# Designing a two-helix minibinder against a Hydrogenobacter nucleotidyltransferase domain

The target is a nucleotidyltransferase domain-containing protein from an unclassified Hydrogenobacter; the sequence may be one domain of it.

Target sequence: MRAIISCNGAKLIYIRKDELLSFLKDLAESMKSELEGVSEVYLFGSLAKGEERGLSDVDLLVVVREKLDRSNFWKVYREIFNFVADRLKMDFDLVVVEESKKEETLRRLGAYLLISKT

The site combines three kinds of surface. A helix presents the aromatic residues Phe73, Trp74, Tyr77 and Phe81. Beside it, a strand running from Asp93 to Val97 offers exposed backbone and, with Asp57 and Asp59, negative charge. Loops around Asp69 and Arg70, and around Lys89 to Phe92, form the edges.

The binder is an 88-residue minibinder that meets this site with two helices.

Starting design: HSSEELLEEMKEYVEEFAGFVRRYLRRRRAYEEEEGEEGDDDEEEERILRRQIRRFAQQTFDVFAEESDNEVDEEIKEQFEEYLNNLL

Predicted complex (target, then binder):
Amino acid sequence: MRAIISCNGAKLIYIRKDELLSFLKDLAESMKSELEGVSEVYLFGSLAKGEERGLSDVDLLVVVREKLDRSNFWKVYREIFNFVADRLKMDFDLVVVEESKKEETLRRLGAYLLISKT
Amino acid sequence: HSSEELLEEMKEYVEEFAGFVRRYLRRRRAYEEEEGEEGDDDEEEERILRRQIRRFAQQTFDVFAEESDNEVDEEIKEQFEEYLNNLL
Repeated sequence: MRAIISCNGAKLIYIRKDELLSFLKDLAESMKSELEGVSEVYLFGSLAKGEERGLSDVDLLVVVREKLDRSNFWKVYREIFNFVADRLKMDFDLVVVEESKKEETLRRLGAYLLISKT
Repeated sequence: HSSEELLEEMKEYVEEFAGFVRRYLRRRRAYEEEEGEEGDDDEEEERILRRQIRRFAQQTFDVFAEESDNEVDEEIKEQFEEYLNNLL
């Protein structure tokens, strides 16, 4: 599997799967450090299953400590989306859930990989 | 709260997110042009936008449905899906 990421926004960097996973682990650790509400980060989808072909999208599940409701969901989702988009310059999908929905969500998503330092 | 108010609030969330994602994609395209690259074209940006909106909209619906047990029914779900189809 190959992926393109850049530290400065250009897609000139050609990266191996193990290097991408290391980068995503560092991204998740930074997210937990800089965004107080984030407790865990998981990778799911084709990358987590080892079924990637060519350039795959990065599928991220972010678990937050706050209960999510109508009053805060958009704010929380937007903040996390920005954090990822500023640092990961490839296509990604983002799912954000509260801790109480983590187990149900992981079962629904299938194969996953915990990439935060927990 | 009426079902119609909940539907309108969900639409507001999606529209704010859509505007937000559009601004993000335009900024990313501008960086690609400054680097001398052929940036994403309009079709590619539209594909990305639609995917992001669908993902966000589903999560928004799930949050609203849980909080409003008896107010978000199948008809509201169908109207929201129709709205998304017209938007995308």

Nobody measured binding here: the structures and the effects described are both the output of a prediction model. Each candidate was made from the template, meaning the best design so far, and replaced it only if predicted to be better.

## E16Q, Y24D and E67F

With E16Q, Y24D and E67F, the binder was predicted to end up binding worse, so the template stayed as it was. On helix 1, Gln16 kept its predecessor's hydrogen bond and contact with the target's Trp74, but Asp24 lost Tyr24's contact with Phe81 and left only a marginal one with Ala85. On helix 2, Phe67 gave up a salt bridge and a hydrogen bond to Arg70. A likely reason is that a small charged residue cannot replace an aromatic ring against Phe81, though the mutations were not separated.

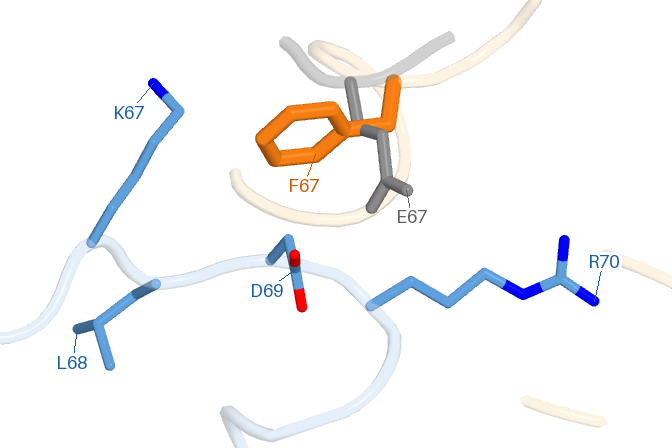
Close-up of E67F, with the old side chain in gray, the new one in orange, and the target's Lys67, Leu68, Asp69 and Arg70 in blue. Dashes in these pictures mark polar contacts in a single prediction; the text goes by what most predictions agree on, which may be fewer bonds.

## Y13L

One would have expected the Y13L candidate to bind the target much more tightly than the template, and it became the new template. Tyr13, on helix 1, had hydrogen-bonded to the backbone of Arg70 while resting against Trp74. Leu13 gave up the hydrogen bond and kept the Trp74 contact. As the only mutation, it owns the effect; perhaps a purely nonpolar side chain simply suits the tryptophan better.

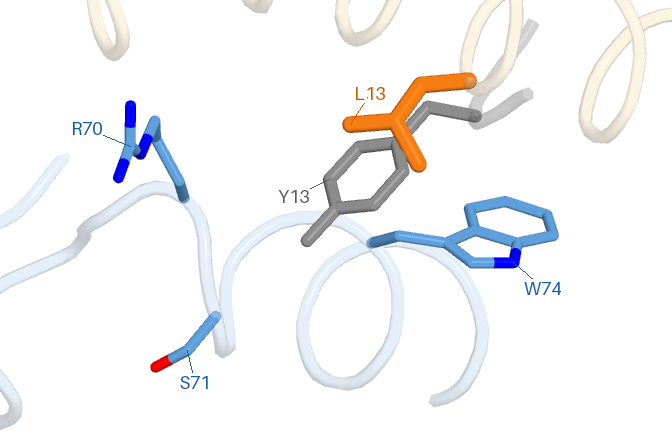
Close-up of Y13L beside the target's Arg70, Ser71 and Trp74.

## Y24W, Q59N and E67D

Carrying Y24W, Q59N and E67D, the binder was improved in predicted binding, and all three mutations were carried forward. Trp24 kept Tyr24's contacts with Phe81 and Ala85 and added Phe92. On helix 2, Asn59 still touched Phe73 and Val95 but kept only one of two hydrogen bonds to the strand backbone, the one at Val96. Asp67 retained the salt bridge with Arg70, despite sitting near the negative Asp69. The larger aromatic surface at position 24 may have helped, but the gain belongs to the set.

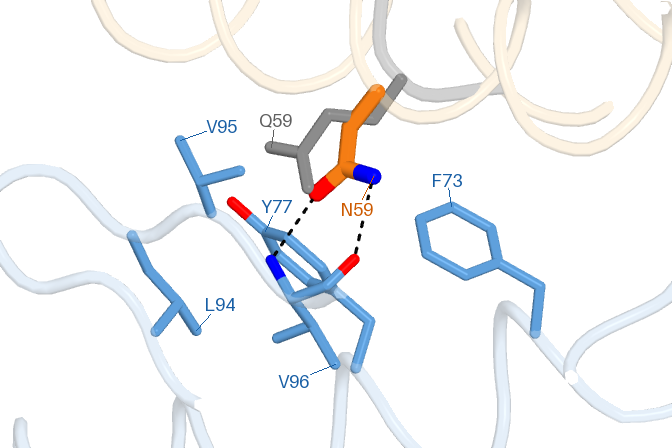
Close-up of Q59N beside the target's Phe73, Tyr77, Leu94, Val95 and Val96.

## F20Y, R28D and E37N

Placed in the template, F20Y, R28D and E37N together were predicted to shift binding unfavorably, and they were dropped. Tyr20, on helix 1, kept all of Phe20's neighbors and gained a hydrogen bond to Asn82. Further along that helix, Asp28 lost Arg28's salt bridge with Asp91. Position 37, in the loop, had no steady contact before or after. The charge reversal facing Asp91 is a plausible culprit, but not an isolated one.

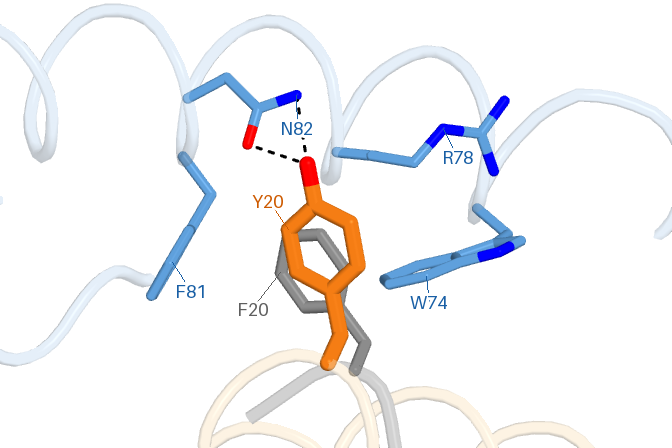
Close-up of F20Y beside the target's Trp74, Arg78, Phe81 and Asn82.

## H1Y, R55V and F56M

In terms of predicted binding, H1Y, R55V and F56M made a step backward from the template, which was retained. Tyr1 still touched Arg70 but lost His1's hydrogen bond. On helix 2, Val55 lost Arg55's salt bridge with Asp93 and its contacts with Phe44 and Val95, while Met56 kept Trp74 and Tyr77 but not Phe73. Fewer contacts at all three positions fit the decline, without showing which mattered most.

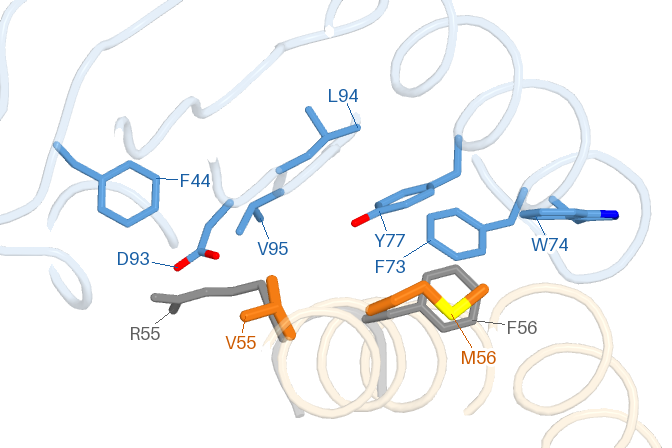
Close-up of R55V and F56M beside the target's Phe44, Phe73, Trp74, Tyr77, Asp93, Leu94 and Val95.

## H1Q, S3A and E37G

Swapping in H1Q, S3A and E37G was predicted to leave the binder about as good as before, and the template did not change. Gln1 lost His1's hydrogen bond to Arg70 but still lay against it. Positions 3 and 37 had no steady target contact with either residue. With so little of the interface altered, a small effect is unsurprising.

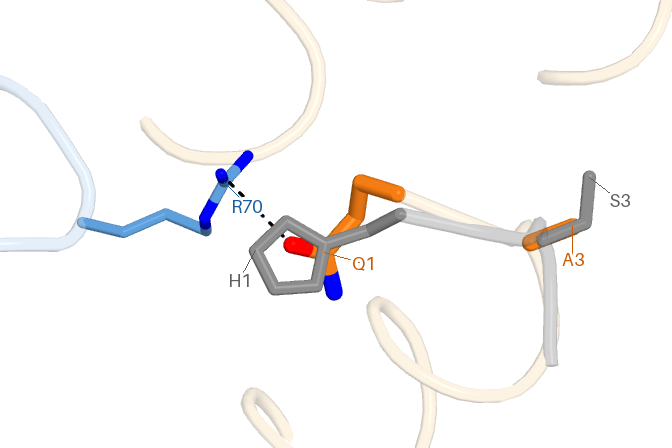
Close-up of H1Q and S3A beside the target's Arg70.

## E16D, R47Q and V63A

With E16D, R47Q and V63A, the binder was predicted to end up binding far worse, so none was kept. Asp16, one carbon shorter than glutamate, lost the hydrogen bond to Trp74 and nearly all contact with it. On helix 2, Gln47 lost Arg47's salt bridge with Asp91, and Ala63 no longer touched Leu68, Asp69 or Phe73. The neighboring salt bridges from Glu66 to Lys101 and Asp67 to Arg70 disappeared too. Losses this widespread suit a large penalty, but no single mutation can be blamed.

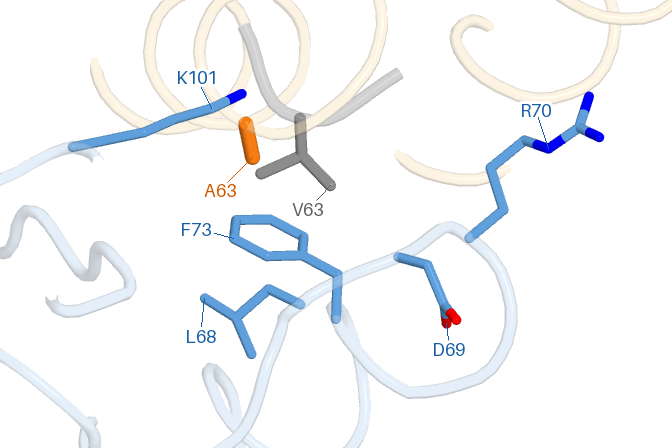
Close-up of V63A beside the target's Leu68, Asp69, Arg70, Phe73 and Lys101.

## H1R, F17W and N59E

One would have expected the candidate with H1R, F17W and N59E to bind more weakly than the template, which therefore stood. Arg1 placed a positive charge near Arg70. Trp17, on helix 1, touched Arg78 but lost Trp74, and Phe20 lost Trp74 as well. Glu59 kept every contact Asn59 had made, including the hydrogen bond to the Val96 backbone. The contacts therefore point toward repulsion at position 1 or the disturbed packing around Trp74, without deciding between them.

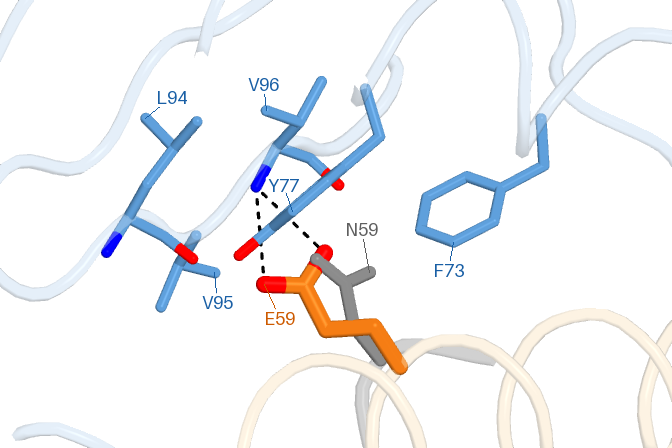
Close-up of N59E beside the target's Phe73, Tyr77, Leu94, Val95 and Val96.

## E16M, V63A and E66A

Carrying E16M, V63A and E66A, the binder was severely impaired in predicted binding, and the template was kept. Met16 still covered Trp74 but could not hydrogen-bond to it. On helix 2, Ala63 lost all steady contact, and Ala66 lost Glu66's salt bridge with Lys101. Shrinking two adjacent side chains probably left this edge of the interface poorly filled, though the share of each mutation is unknown.

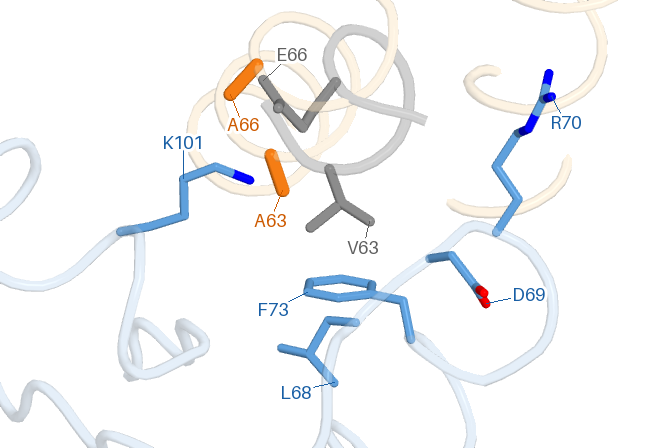
Close-up of V63A and E66A beside the target's Leu68, Asp69, Arg70, Phe73 and Lys101.

## D40E

D40E, placed in the template, was predicted to leave binding about where it was, and it was not adopted. Asp40 lies in the loop between the helices and had no steady contact. Glu40 came near Asp91, which is also negative. That might have been expected to cost something, but the charge at position 40 was unchanged and the prediction hardly moved.

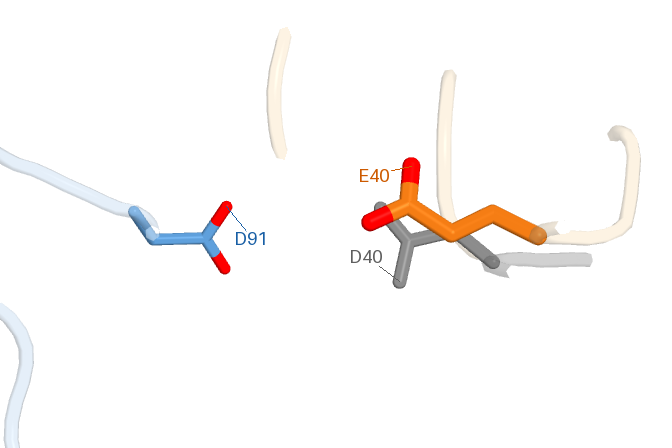
Close-up of D40E beside the target's Asp91.

## F20I

In terms of predicted binding, F20I was neither a clear gain nor a clear loss relative to the template, which remained. Ile20 kept Phe20's contacts with Trp74, Arg78 and Phe81 and lost only Asn82. This was a single mutation, so it suggests that position 20 needs nonpolar bulk more than an aromatic ring.

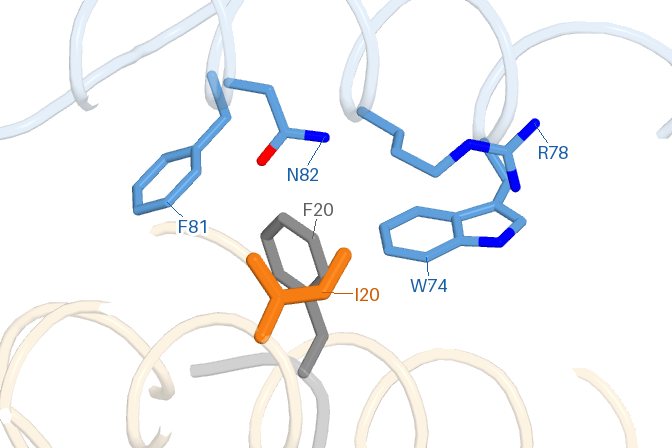
Close-up of F20I beside the target's Trp74, Arg78, Phe81 and Asn82.

## E9A, F56Y and D67A

Swapping in E9A, F56Y and D67A was predicted to leave the binder weaker, and the template was unchanged. Tyr56 kept Phe56's contacts with Phe73, Trp74 and Tyr77. Ala9, on helix 1, and Ala67, on helix 2, each gave up a salt bridge with Arg70. Removing two negative partners from one arginine is a reasonable explanation, although a cost from the added hydroxyl at position 56 cannot be excluded.

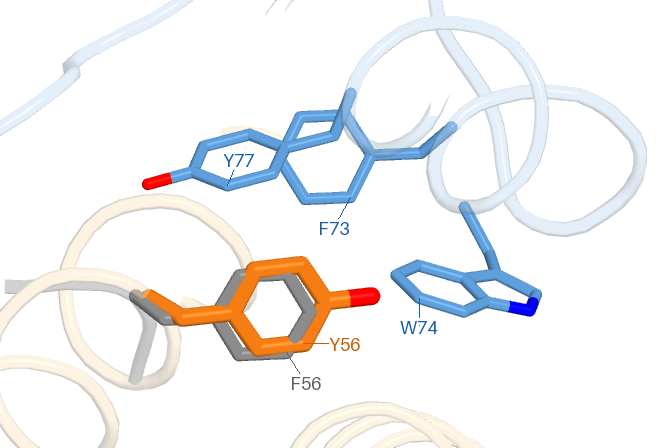
Close-up of F56Y beside the target's Phe73, Trp74 and Tyr77.

## F20M, R28T and R55Q

With F20M, R28T and R55Q, the binder was predicted to end up binding about as well as before, so the template stayed. Met20 held Trp74, Arg78 and Phe81, much as isoleucine had. Thr28 lost the salt bridge with Asp91, and Gln55 lost the one with Asp93. Losing both without a clear penalty suggests that neither was essential, unless another change in the set compensated.

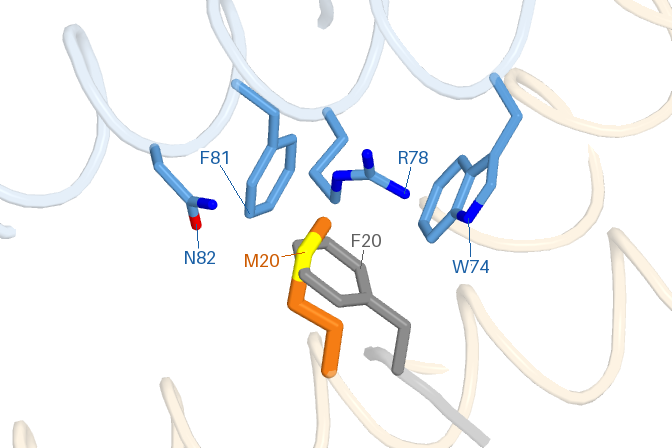
Close-up of F20M beside the target's Trp74, Arg78, Phe81 and Asn82.

## E44H, N59G and D67S

One would have expected the candidate with E44H, N59G and D67S to bind about as tightly as the template, which was retained. At the start of helix 2, His44 replaced a negative residue near Asp91 and hydrogen-bonded to it. Gly59 lost most of Asn59's contacts, and Ser67 lost the salt bridge with Arg70. The improvement at position 44 may have offset the other losses.

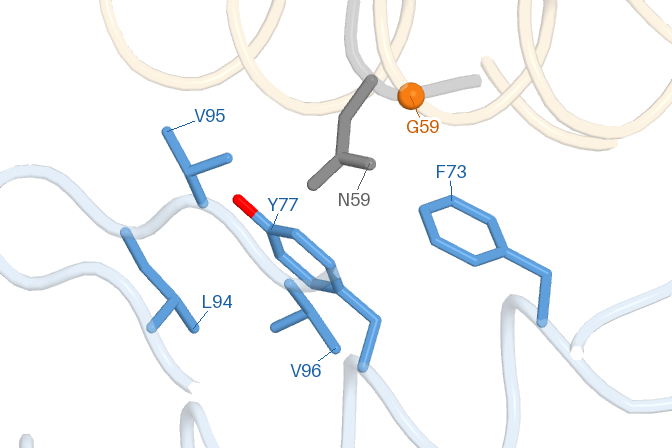
Close-up of N59G beside the target's Phe73, Tyr77, Leu94, Val95 and Val96.

## E9Y, R55H and N59I

Carrying E9Y, R55H and N59I, the binder was greatly impaired in predicted binding, and the mutations were discarded. Tyr9 exchanged a salt bridge with Arg70 for a backbone hydrogen bond and direct contact. His55 lost the Asp93 salt bridge but hydrogen-bonded to the Leu94 backbone. Ile59 touched Phe73, Tyr77 and Val95 but could not hydrogen-bond to Val96. So many contacts survived that they do not explain the size of the drop.

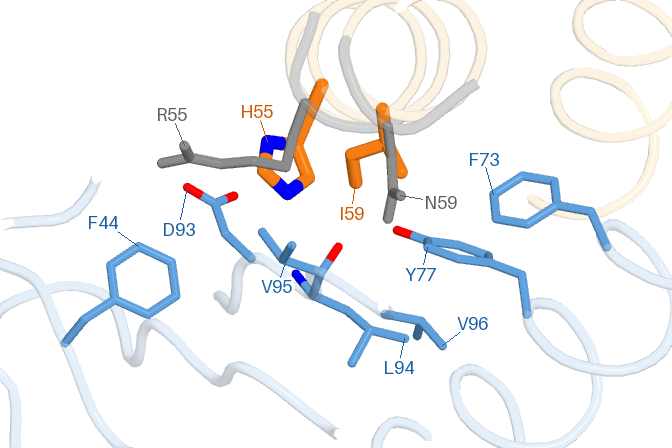
Close-up of N59I and R55H beside the target's Phe44, Phe73, Tyr77, Asp93, Leu94, Val95 and Val96.

## L6I, R28L and Q52N

Placed in the template, L6I, R28L and Q52N together were predicted to shift binding favorably, and all three were adopted. Ile6, on helix 1, touched Arg70 as slightly as Leu6 had. Leu28 traded the Asp91 salt bridge for contact with Lys89 and Met90, and nearby Tyr31 now reached Ile4 and Lys89. On helix 2, Asn52 kept the hydrogen bond to the Phe92 backbone and added one to Asp93. New nonpolar contact around position 28 may have contributed, but the mutations were not tested apart.

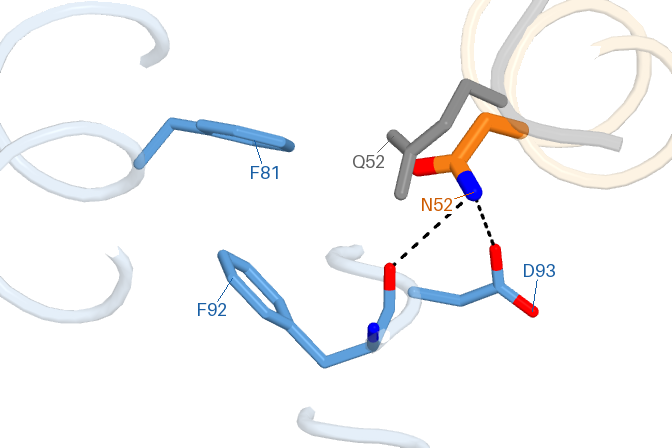
Close-up of Q52N beside the target's Phe81, Phe92 and Asp93.

## The final design

This last candidate was the best overall, predicted to bind far better than the starting design. It carries Y13L, Y24W, Q59N, E67D, L6I, R28L and Q52N.

Final design: HSSEEILEEMKELVEEFAGFVRRWLRRLRAYEEEEGEEGDDDEEEERILRRNIRRFAQNTFDVFAEDSDNEVDEEIKEQFEEYLNNLL

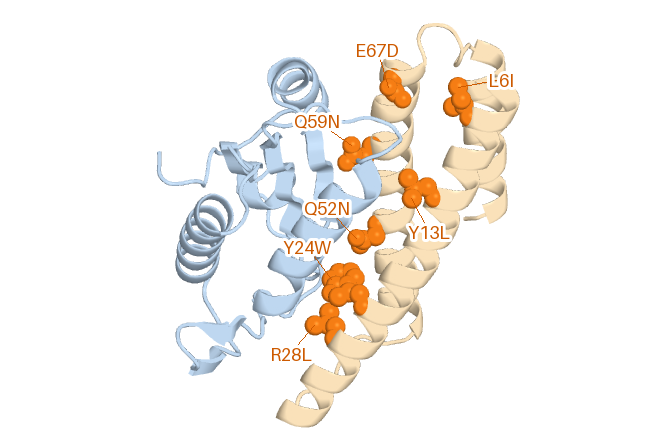
The whole final complex, with the target in pale blue, the binder in pale orange, and the side chains that differ from the start as orange spheres.

## What this target wants from a binder

The predictions favor a nonpolar face on helix 1 against Trp74 and Phe81. Leucine at position 13 has the clearest support, because it was tested alone. Position 20 accepted phenylalanine, isoleucine or methionine. Tryptophan at 24 came with a gain and aspartate with a loss, both in mixed sets. Glutamate at 16 is worth keeping: every set that replaced it was predicted to do worse.

On helix 2, the predictions favor keeping Phe56 against the aromatic cluster and Val63 beside Leu68 and Phe73, since every set that altered either one lost ground. Position 59, facing the strand, did best with asparagine; glycine was tolerated in its set, while the sets with glutamate and isoleucine fell.

Charge calls for more caution. Negative residues at 9 and 67 suit Arg70, and Glu66 suits Lys101, though serine at 67 was tolerated in one set. Near Asp91, aspartate at 28 is best avoided, yet arginine was not required there: threonine was tolerated and leucine arrived with a gain. At 55, arginine remains the safest choice, although glutamine passed in one set. Most of these lessons come from combined mutations, and testing them singly would be the natural next step.